Side chain choices for a minibinder against a ubiquinol-cytochrome C chaperone

The surface covered by this binder is a mostly helical face of the ubiquinol-cytochrome C chaperone from Hyphomicrobiales, where aromatic and aliphatic side chains lie among acidic and basic ones. All structures and binding changes described here were computed, not measured.

Target sequence: MIMSLFRPKKQNPNKKIVSKLYAQIIEAGRQPVLYAEWGVPDTPIGRYEAIGLHMILFLFRTRSAKPALEELSQDVLDEFFLELDHSVRELGVGDAGVPKRMKKLGKMFYGRMGPYWKALDDNDLAALKEALARNILPDENEQLATEPLAQYMIDSAARLAKIDDDKLLRGEIDFPEPQGIAVYE

Starting binder, 71 residues: PLSIIEKMKKAFYNKLETGKFPKGKEKFKKMSLDEQIEYLERRLKNGAIPLTPEMREKIKKELEEVKKKKQ

Predicted starting complex, target first:
């Protein structure tokens, strides 16, 4: 306790851990197979859906965690919303319009969370495929590969469930690598 | 009782409606200069939302402004 009172302001281990977790969630949502092979549109909305999906998987893992991990997961979610708020403003939305735009983004995010979590809880591939098809609309002349994507989400949830709390508290996530469409035939 | 998701949704909407939602611009202003540089560099390299060329240039300009303040 006394030693922490004399630490420089820049020694904030929770901030570094939050950044590390958030960066891995972003990196997982930018994996090329999602876009090149599974038909997630490579647009701002498509990328928001893919990154939001990984945020939802992370929150699914931490939803009933001990207080330290639960607090850390809230900090990661705050980082996500901080970046969304900043990005909306960078697109030219004035201060008066930002709350409405953030409400729309939040509605999308939380609207996906319920069906995804329920399908994951139930291990219900069909329900998850239907939810993904409703939420992620592919570009013209492309189709969303709902089965590989849904199976990837189930595999991700299972893998995250096996990660020790201490590993997450150190800022380490092990999202699986998506396989090409041919693997799921 | 409310599910965890409904609790999170309600808290989020309540913060938006009461103006207590964390504002990215205000939180950014409270960061140290080093933290601001790190944040802007992360957004240019690995952000949640893809940057248009216009957004990228705005962030580059802001990054240069913060670096000047640190000098």
């Amino acid at each position: 306790m006394i030693m922490s009172l004399f630490r420089p302001k820049k020694q904030n281990p929770n901030k570094k851990i939050v950044s590390k977790l958030y960066a891995q969630i972003i990196e997982a949502g930018r994996q090329p197979v999602l876009y090149a092979e599974w038909g997630v549109p490579d647009t701002p909305i498509g990328r928001y859906e893919a990154i939001g999906l990984h945020m939802i998987l992370f929150l699914f893992r931490t939803r009933s965690a001990k207080p330290a991990l639960e607090e850390l997961s809230q900090d990661v979610l705050d980082e996500f919303f901080l970046e969304l708020d900043h990005s909306v403003r960078e697109l030219g939305v004035g201060d008066a319009g930002v709350p409405k735009r953030m409400k729309k983004l939040g509605k999308m995010f939380y609207g996906r969370m319920g069906p995804y979590w329920k399908a994951l809880d139930d291990n219900d591939l069909a329900a998850l495929k239907e939810a993904l098809a409703r939420n992620i609309l592919p570009d013209e002349n492309e189709q969303l590969a709902t089965e590989p994507l849904a199976q990837y989400m189930i595999d991700s949830a299972a893998r995250l469930a096996k990660i020790d709390d201490d590993k997450l508290l150190r800022g380490e996530i092990d999202f699986p690598e998506p396989q090409g469409i041919a693997v799921y035939e | 009782p409310l599910s965890i998701i409904e609790k999170m949704k309600k808290a989020f909407y309540n913060k938006l409606e009461t103006g207590k939602f964390p504002k990215g611009k205000e939180k950014f202003k409270k960061m140290s200069l080093d933290e601001q540089i790190e944040y802007l560099e992360r957004r240019l390299k690995n952000g949640a939302i893809p940057l248009t060329p216009e957004m990228r240039e705005k962030i580059k300009k802001e990054l240069e402004e913060v670096k000047k303040k640190k000098q």

Each design was made from the reference, meaning the best sequence up to that point, and compared with it. Substitutions always refer to the binder.

The first design made R42V in helix 3. The starting binder had no reliable placement on the target, so Arg42 had no assignable partners. The substitution was computed to be unfavorable. The placement stayed uncertain, leaving no contacts to explain why.

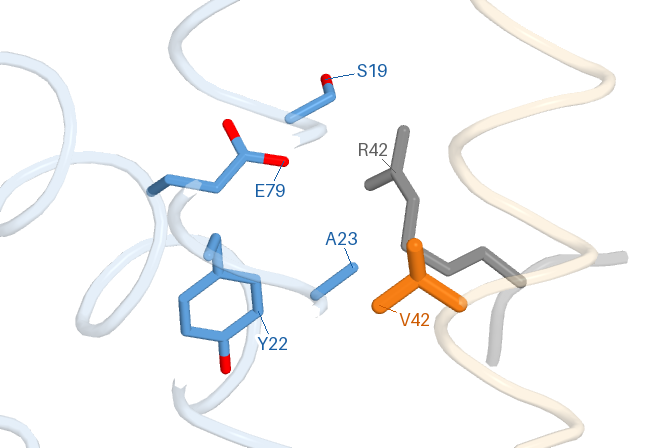
R42V near target Tyr22, Ala23 and Glu79, with the old side chain gray, the new one orange and target residues blue. Only one of the repeated predictions is pictured each time, with dashes for its possible hydrogen bonds; a bond that most other predictions lack is treated as absent in the text.

N46E+A48S changed two loop residues whose partners were likewise unknown. The pair was expected to hurt. No dependable binding mode emerged, and the two effects could not be separated.

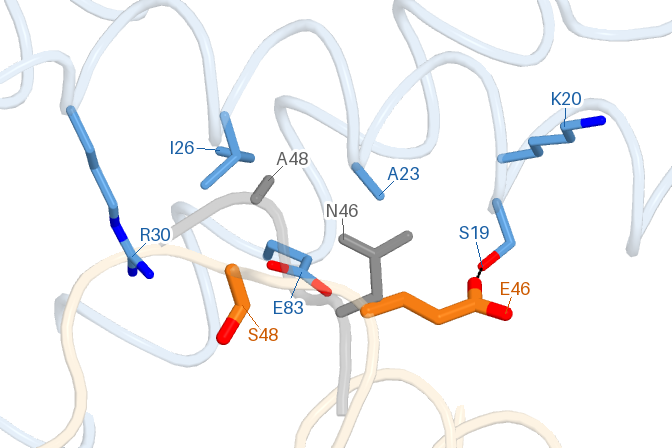
N46E+A48S near target Ile26, Arg30 and Glu83, with the old binder laid onto the new pose.

M8W put a large aromatic ring in helix 1, where Met8 had no defined contacts. This design was expected to be a weaker binder, and its position was too uncertain to suggest a cause. The start remained the reference.

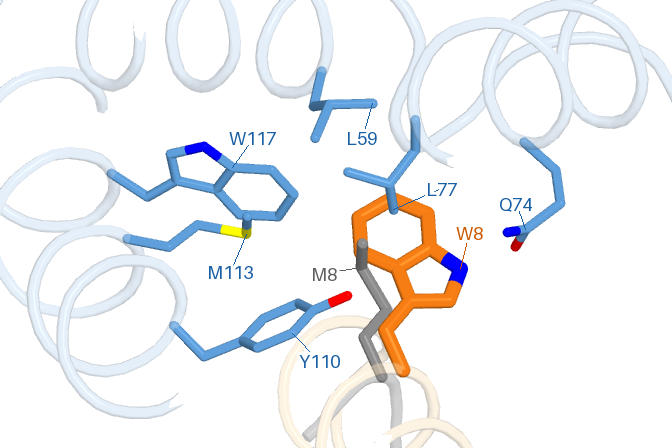
M8W near target Tyr110, Met113 and Trp117.

K9E reversed the charge of Lys9, another helix 1 residue without assigned partners. It was computed to be favorable and became the reference. The binder now had a well-defined placement, with Glu9 against target Tyr110. Target Lys107 lies nearby, so removing a positive charge may have relieved repulsion.

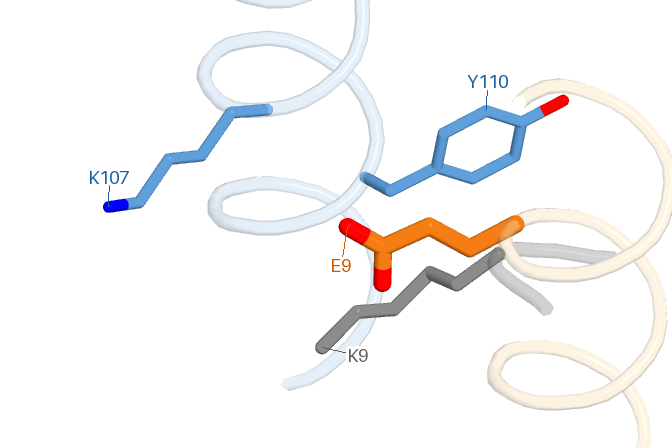
K9E beside target Lys107 and Tyr110.

F12L+R43N altered two helices. Binder Phe12 had nestled among target Phe81, Met102, Gly106 and Tyr110, while binder Arg43 formed salt bridges with target Glu83 and Glu90. The combination was expected to hurt badly. The binder could no longer be placed reliably, plausibly because shorter side chains gave up both ring packing and charge pairing, though either loss could have dominated.

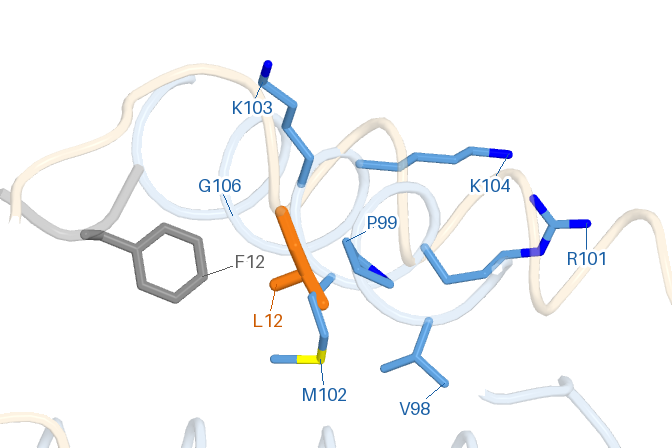
F12L near target Met102, Lys103 and Gly106, with the variant laid onto the earlier design's pose.

K23S shortened a loop lysine that had rested against target Arg89, another positive residue. The design was expected to be a much stronger binder and was carried forward. Ser23 only grazed target Leu82, Asp85 and Arg89, so the benefit probably came from ending the repulsion with a side chain small enough to stay out of the way.

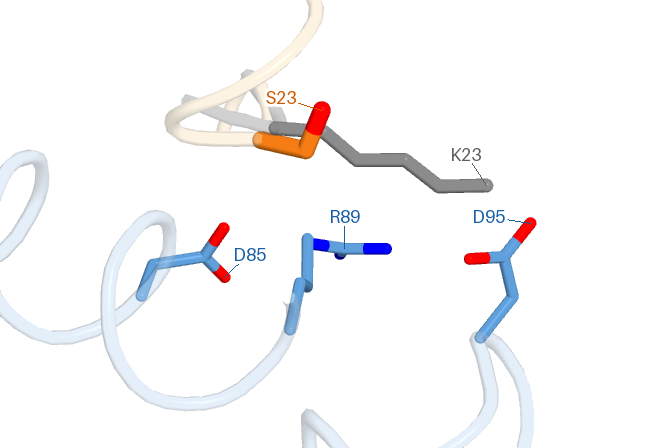
K23S near target Asp85, Arg89 and Asp95.

In the same loop, F21I replaced a ring that lay on target Phe81 and Leu82. This was computed to be strongly unfavorable. Ile21 made no lasting contact, suggesting that a shorter, branched side chain could not reach the hydrophobic patch. New contacts elsewhere, including binder Ile4 on target Trp117, did not compensate.

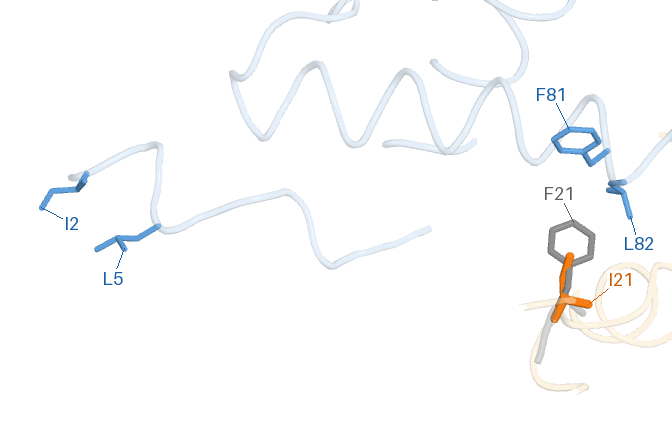
F21I near target Phe81 and Leu82.

E9K restored lysine where Glu9 had touched target Tyr110. A much weaker binder was expected. Lys9 still touched that tyrosine, which pointed to charge as the likely problem, presumably through proximity to target Lys107.

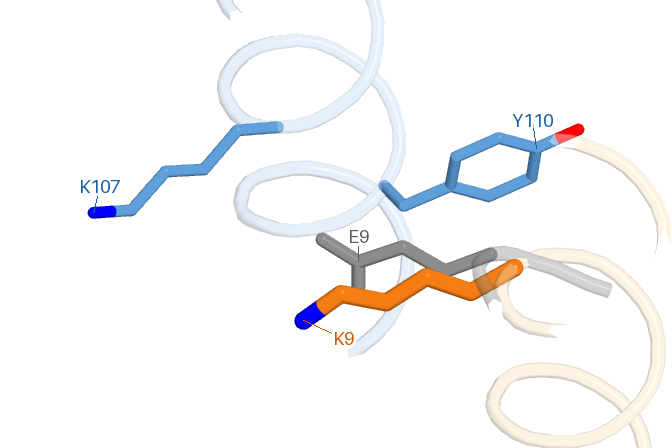
E9K beside target Lys107 and Tyr110.

K27E+E35D changed two charged residues. Lys27 in binder helix 2 had paired with target Glu79 and touched Leu82, while Glu35 in helix 3 paired with target Lys15. Together the substitutions were expected to help, and both entered the reference. Glu27 kept the Leu82 contact without the salt bridge, and Asp35 paired with target Lys16. Binder Phe21 gained contacts with target Asp85 and Met102, as did binder Pro22 with target Leu82. A better-seated loop might explain the gain, but neither substitution was tested alone.

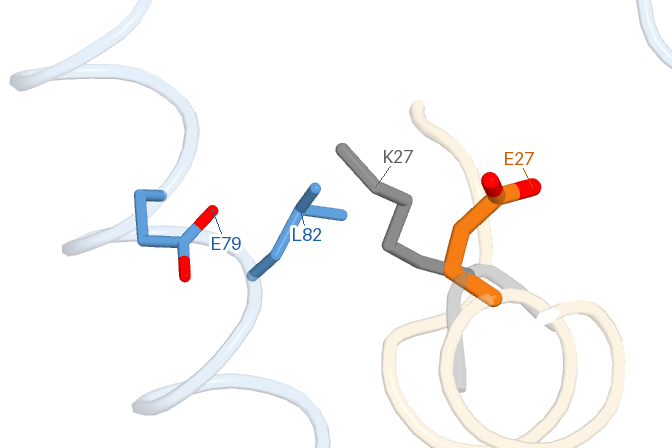
K27E beside target Glu79 and Leu82.

A48S added a hydroxyl to a loop alanine that sat against target Phe80, Glu83 and Leu84, with its backbone hydrogen bonded to Glu83. The change was computed to be unfavorable. Ser48 made an extra hydrogen bond to that glutamate but lost both hydrophobic neighbors, apparently a poor trade.

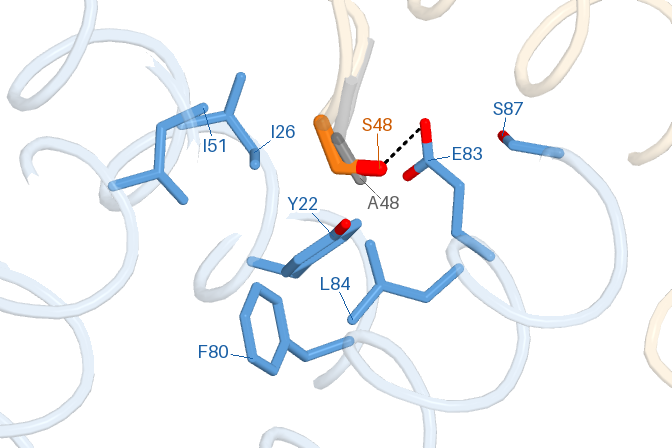
A48S among target Phe80, Glu83 and Leu84.

E9Q swapped the glutamate on target Tyr110 for a neutral amide of similar size. It was computed to be about neutral, so the reference kept Glu9. Gln9 held the same contact, and binder Tyr13 gained a hydrogen bond to the backbone of target Lys103. Avoiding a positive charge here seemed to matter more than supplying a negative one.

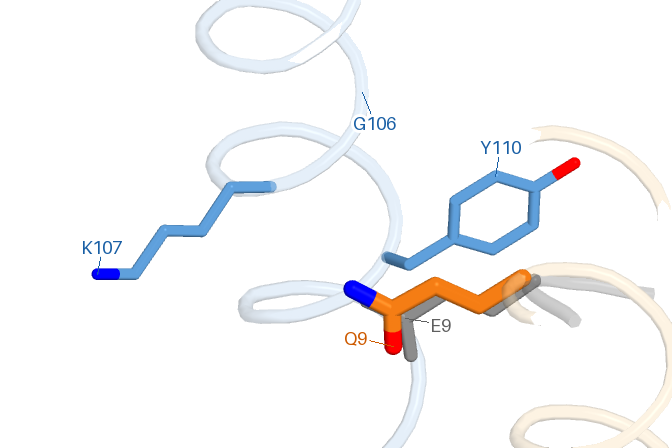
E9Q near target Gly106, Lys107 and Tyr110.

Y39K replaced a helix 3 tyrosine that both leaned on and hydrogen bonded to target His86. It was expected to hurt. Lys39 formed salt bridges with target Glu79 and Glu83 but left the histidine, and binder Arg43 lost its hydrogen bond to target Ser87. Exposed salt bridges compete with water, and these probably could not repay the lost contacts.

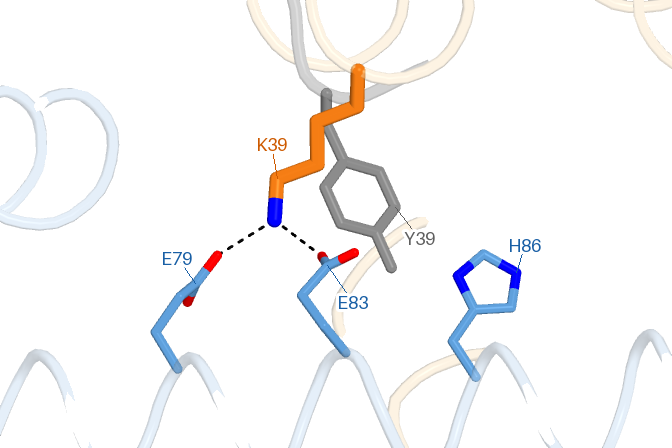
Y39K near target Glu79, Glu83 and His86.

P50W put tryptophan in place of a loop proline lying against target Pro44 and Arg47. The result was computed to be highly unfavorable. Trp50 reached target Tyr48, Leu84 and Ser87 instead, and the whole binder shifted, separating its Ala48 from target Phe80. The large ring likely could not fit without displacing its neighbors.

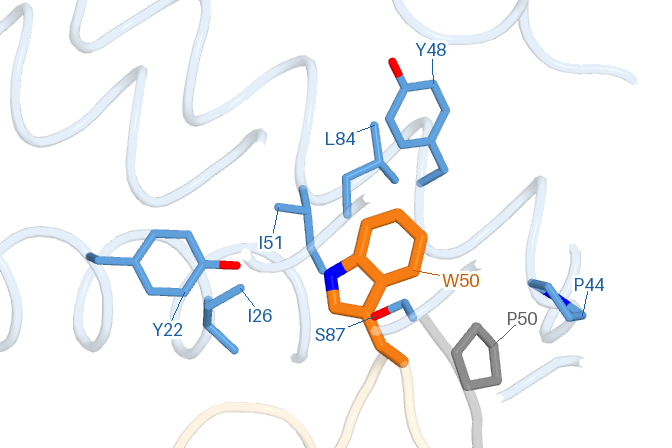
P50W among target Pro44, Tyr48, Leu84 and Ser87.

L16Q made a helix 1 position polar where leucine had contacted target Met102 and Lys103. This design was expected to be a far weaker binder. Gln16 only brushed the methionine, and binder Phe21 lost target Phe81, Asp85 and Met102. The leucine may therefore have supported a hydrophobic cluster that also positioned the loop.

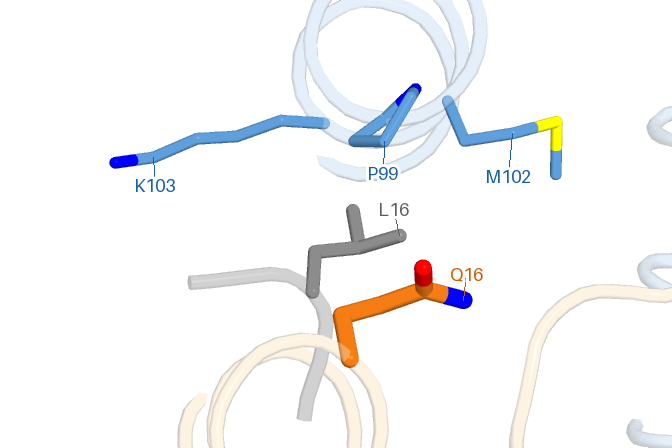
L16Q near target Pro99, Met102 and Lys103.

R42V+A48Y shrank one side chain and enlarged another. Binder Arg42 had lain across target Tyr22 and Ala23 and paired with Glu83, while binder Ala48 touched target Phe80, Glu83 and Leu84. The pair was expected to hurt severely, and no trustworthy placement remained. A lost salt bridge and crowding by tyrosine were both plausible causes, but this design could not distinguish them.

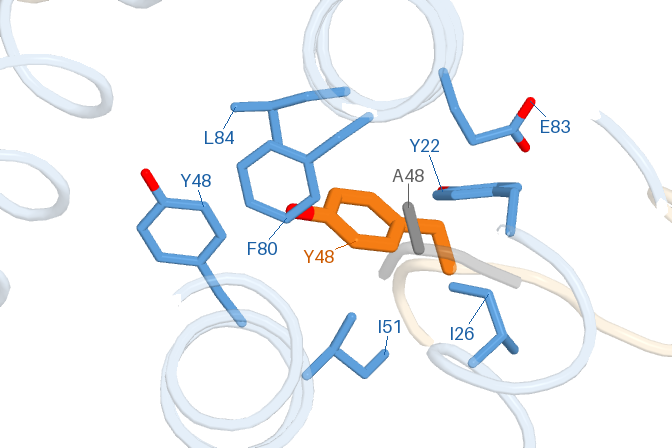
A48Y among target Tyr22, Phe80, Glu83 and Leu84.

F12Y+E27Q added a hydroxyl to the ring set among target Phe81, Met102, Gly106 and Tyr110, and neutralized the glutamate on target Leu82. It was computed to be very unfavorable. Tyr12 traded packing on target Met102 for a hydrogen bond to its backbone, while Gln27 stayed on Leu82. Binder Phe21 and Pro22 lost the contacts they had gained with K27E+E35D, so either substitution may have unsettled that loop.

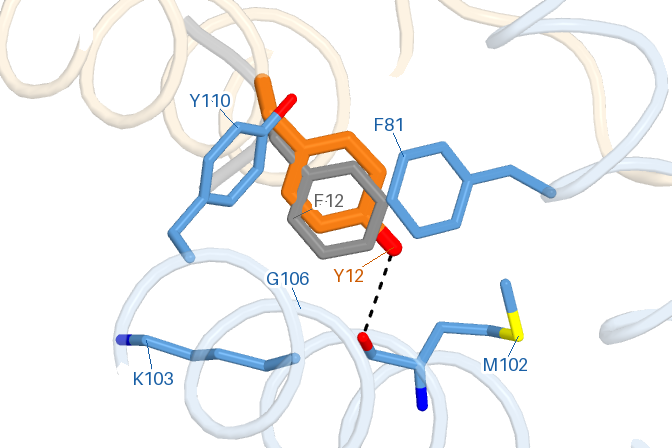
F12Y among target Phe81, Met102, Gly106 and Tyr110.

S23Y enlarged a serine that only skimmed target Asp85 and Arg89. The substitution was expected to hurt greatly. Tyr23 lay on target Asp78 and Leu82, but binder Pro22 and Glu27 both lost that leucine, and binder Gly24 lost its backbone hydrogen bond to target Asp85. The ring seemed to take space that its neighbors had used better.

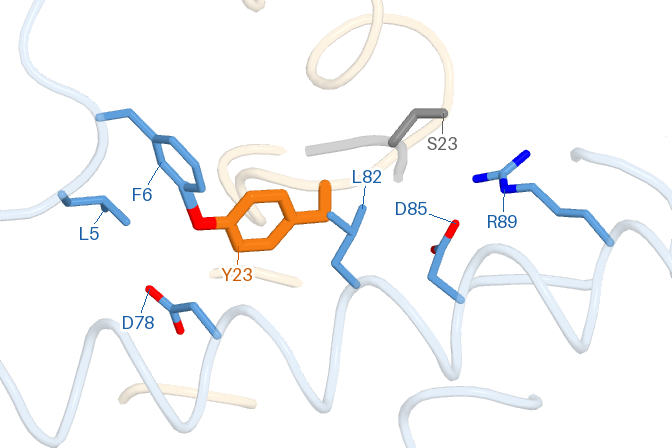
S23Y near target Asp78, Leu82, Asp85 and Arg89.

Y13E placed an acid in helix 1, where Tyr13 had rested on target Lys103. This design was expected to be a stronger binder and became the reference. Glu13 kept that contact and added a salt bridge to target Lys107, which probably outweighed binder Phe21 losing touch with target Met102.

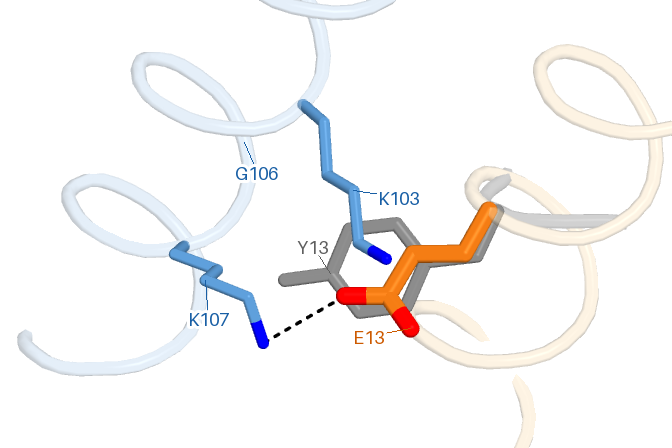
Y13E near target Lys103, Gly106 and Lys107.

The best design overall carried K9E+Y13E+K23S+K27E+E35D. It had a confidently predicted interface and was expected to be a much stronger binder than the start.

Final sequence: PLSIIEKMEKAFENKLETGKFPSGKEEFKKMSLDDQIEYLERRLKNGAIPLTPEMREKIKKELEEVKKKKQ

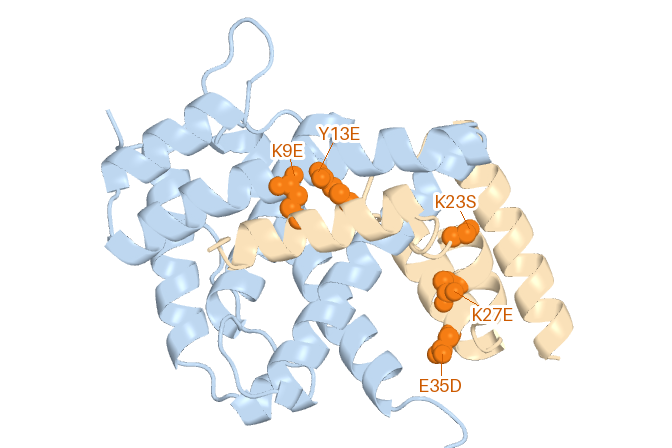
The final complex, with the target pale blue, the binder pale orange and side chains that differ from the start as orange spheres.

For this target, the predictions favor a hydrophobic center made of binder Phe12, Leu16 and Phe21, covering target Phe81, Leu82, Met102 and Tyr110. Single substitutions supported leucine at 16 and the aromatic ring at 21, whereas Phe12 was only changed alongside other residues. Next to that center, target Lys103 and Lys107 suit an acidic binder edge, with glutamate at 13 and either glutamate or glutamine at 9.

Further along, the predictions favor binder Tyr39 on target His86, with binder Arg42 and Arg43 facing target Glu83 and, for Arg43, Glu90, although the evidence for the arginines is less direct. Binder Glu27 and Asp35 are supported as a pair. The binder loops are best served by compact residues: serine at 23, alanine at 48 and proline at 50. The things to avoid are positive charge at binder positions 9 and 23, bulky rings at 23 and 50, and new hydrogen bonds or salt bridges that come at the cost of existing packing.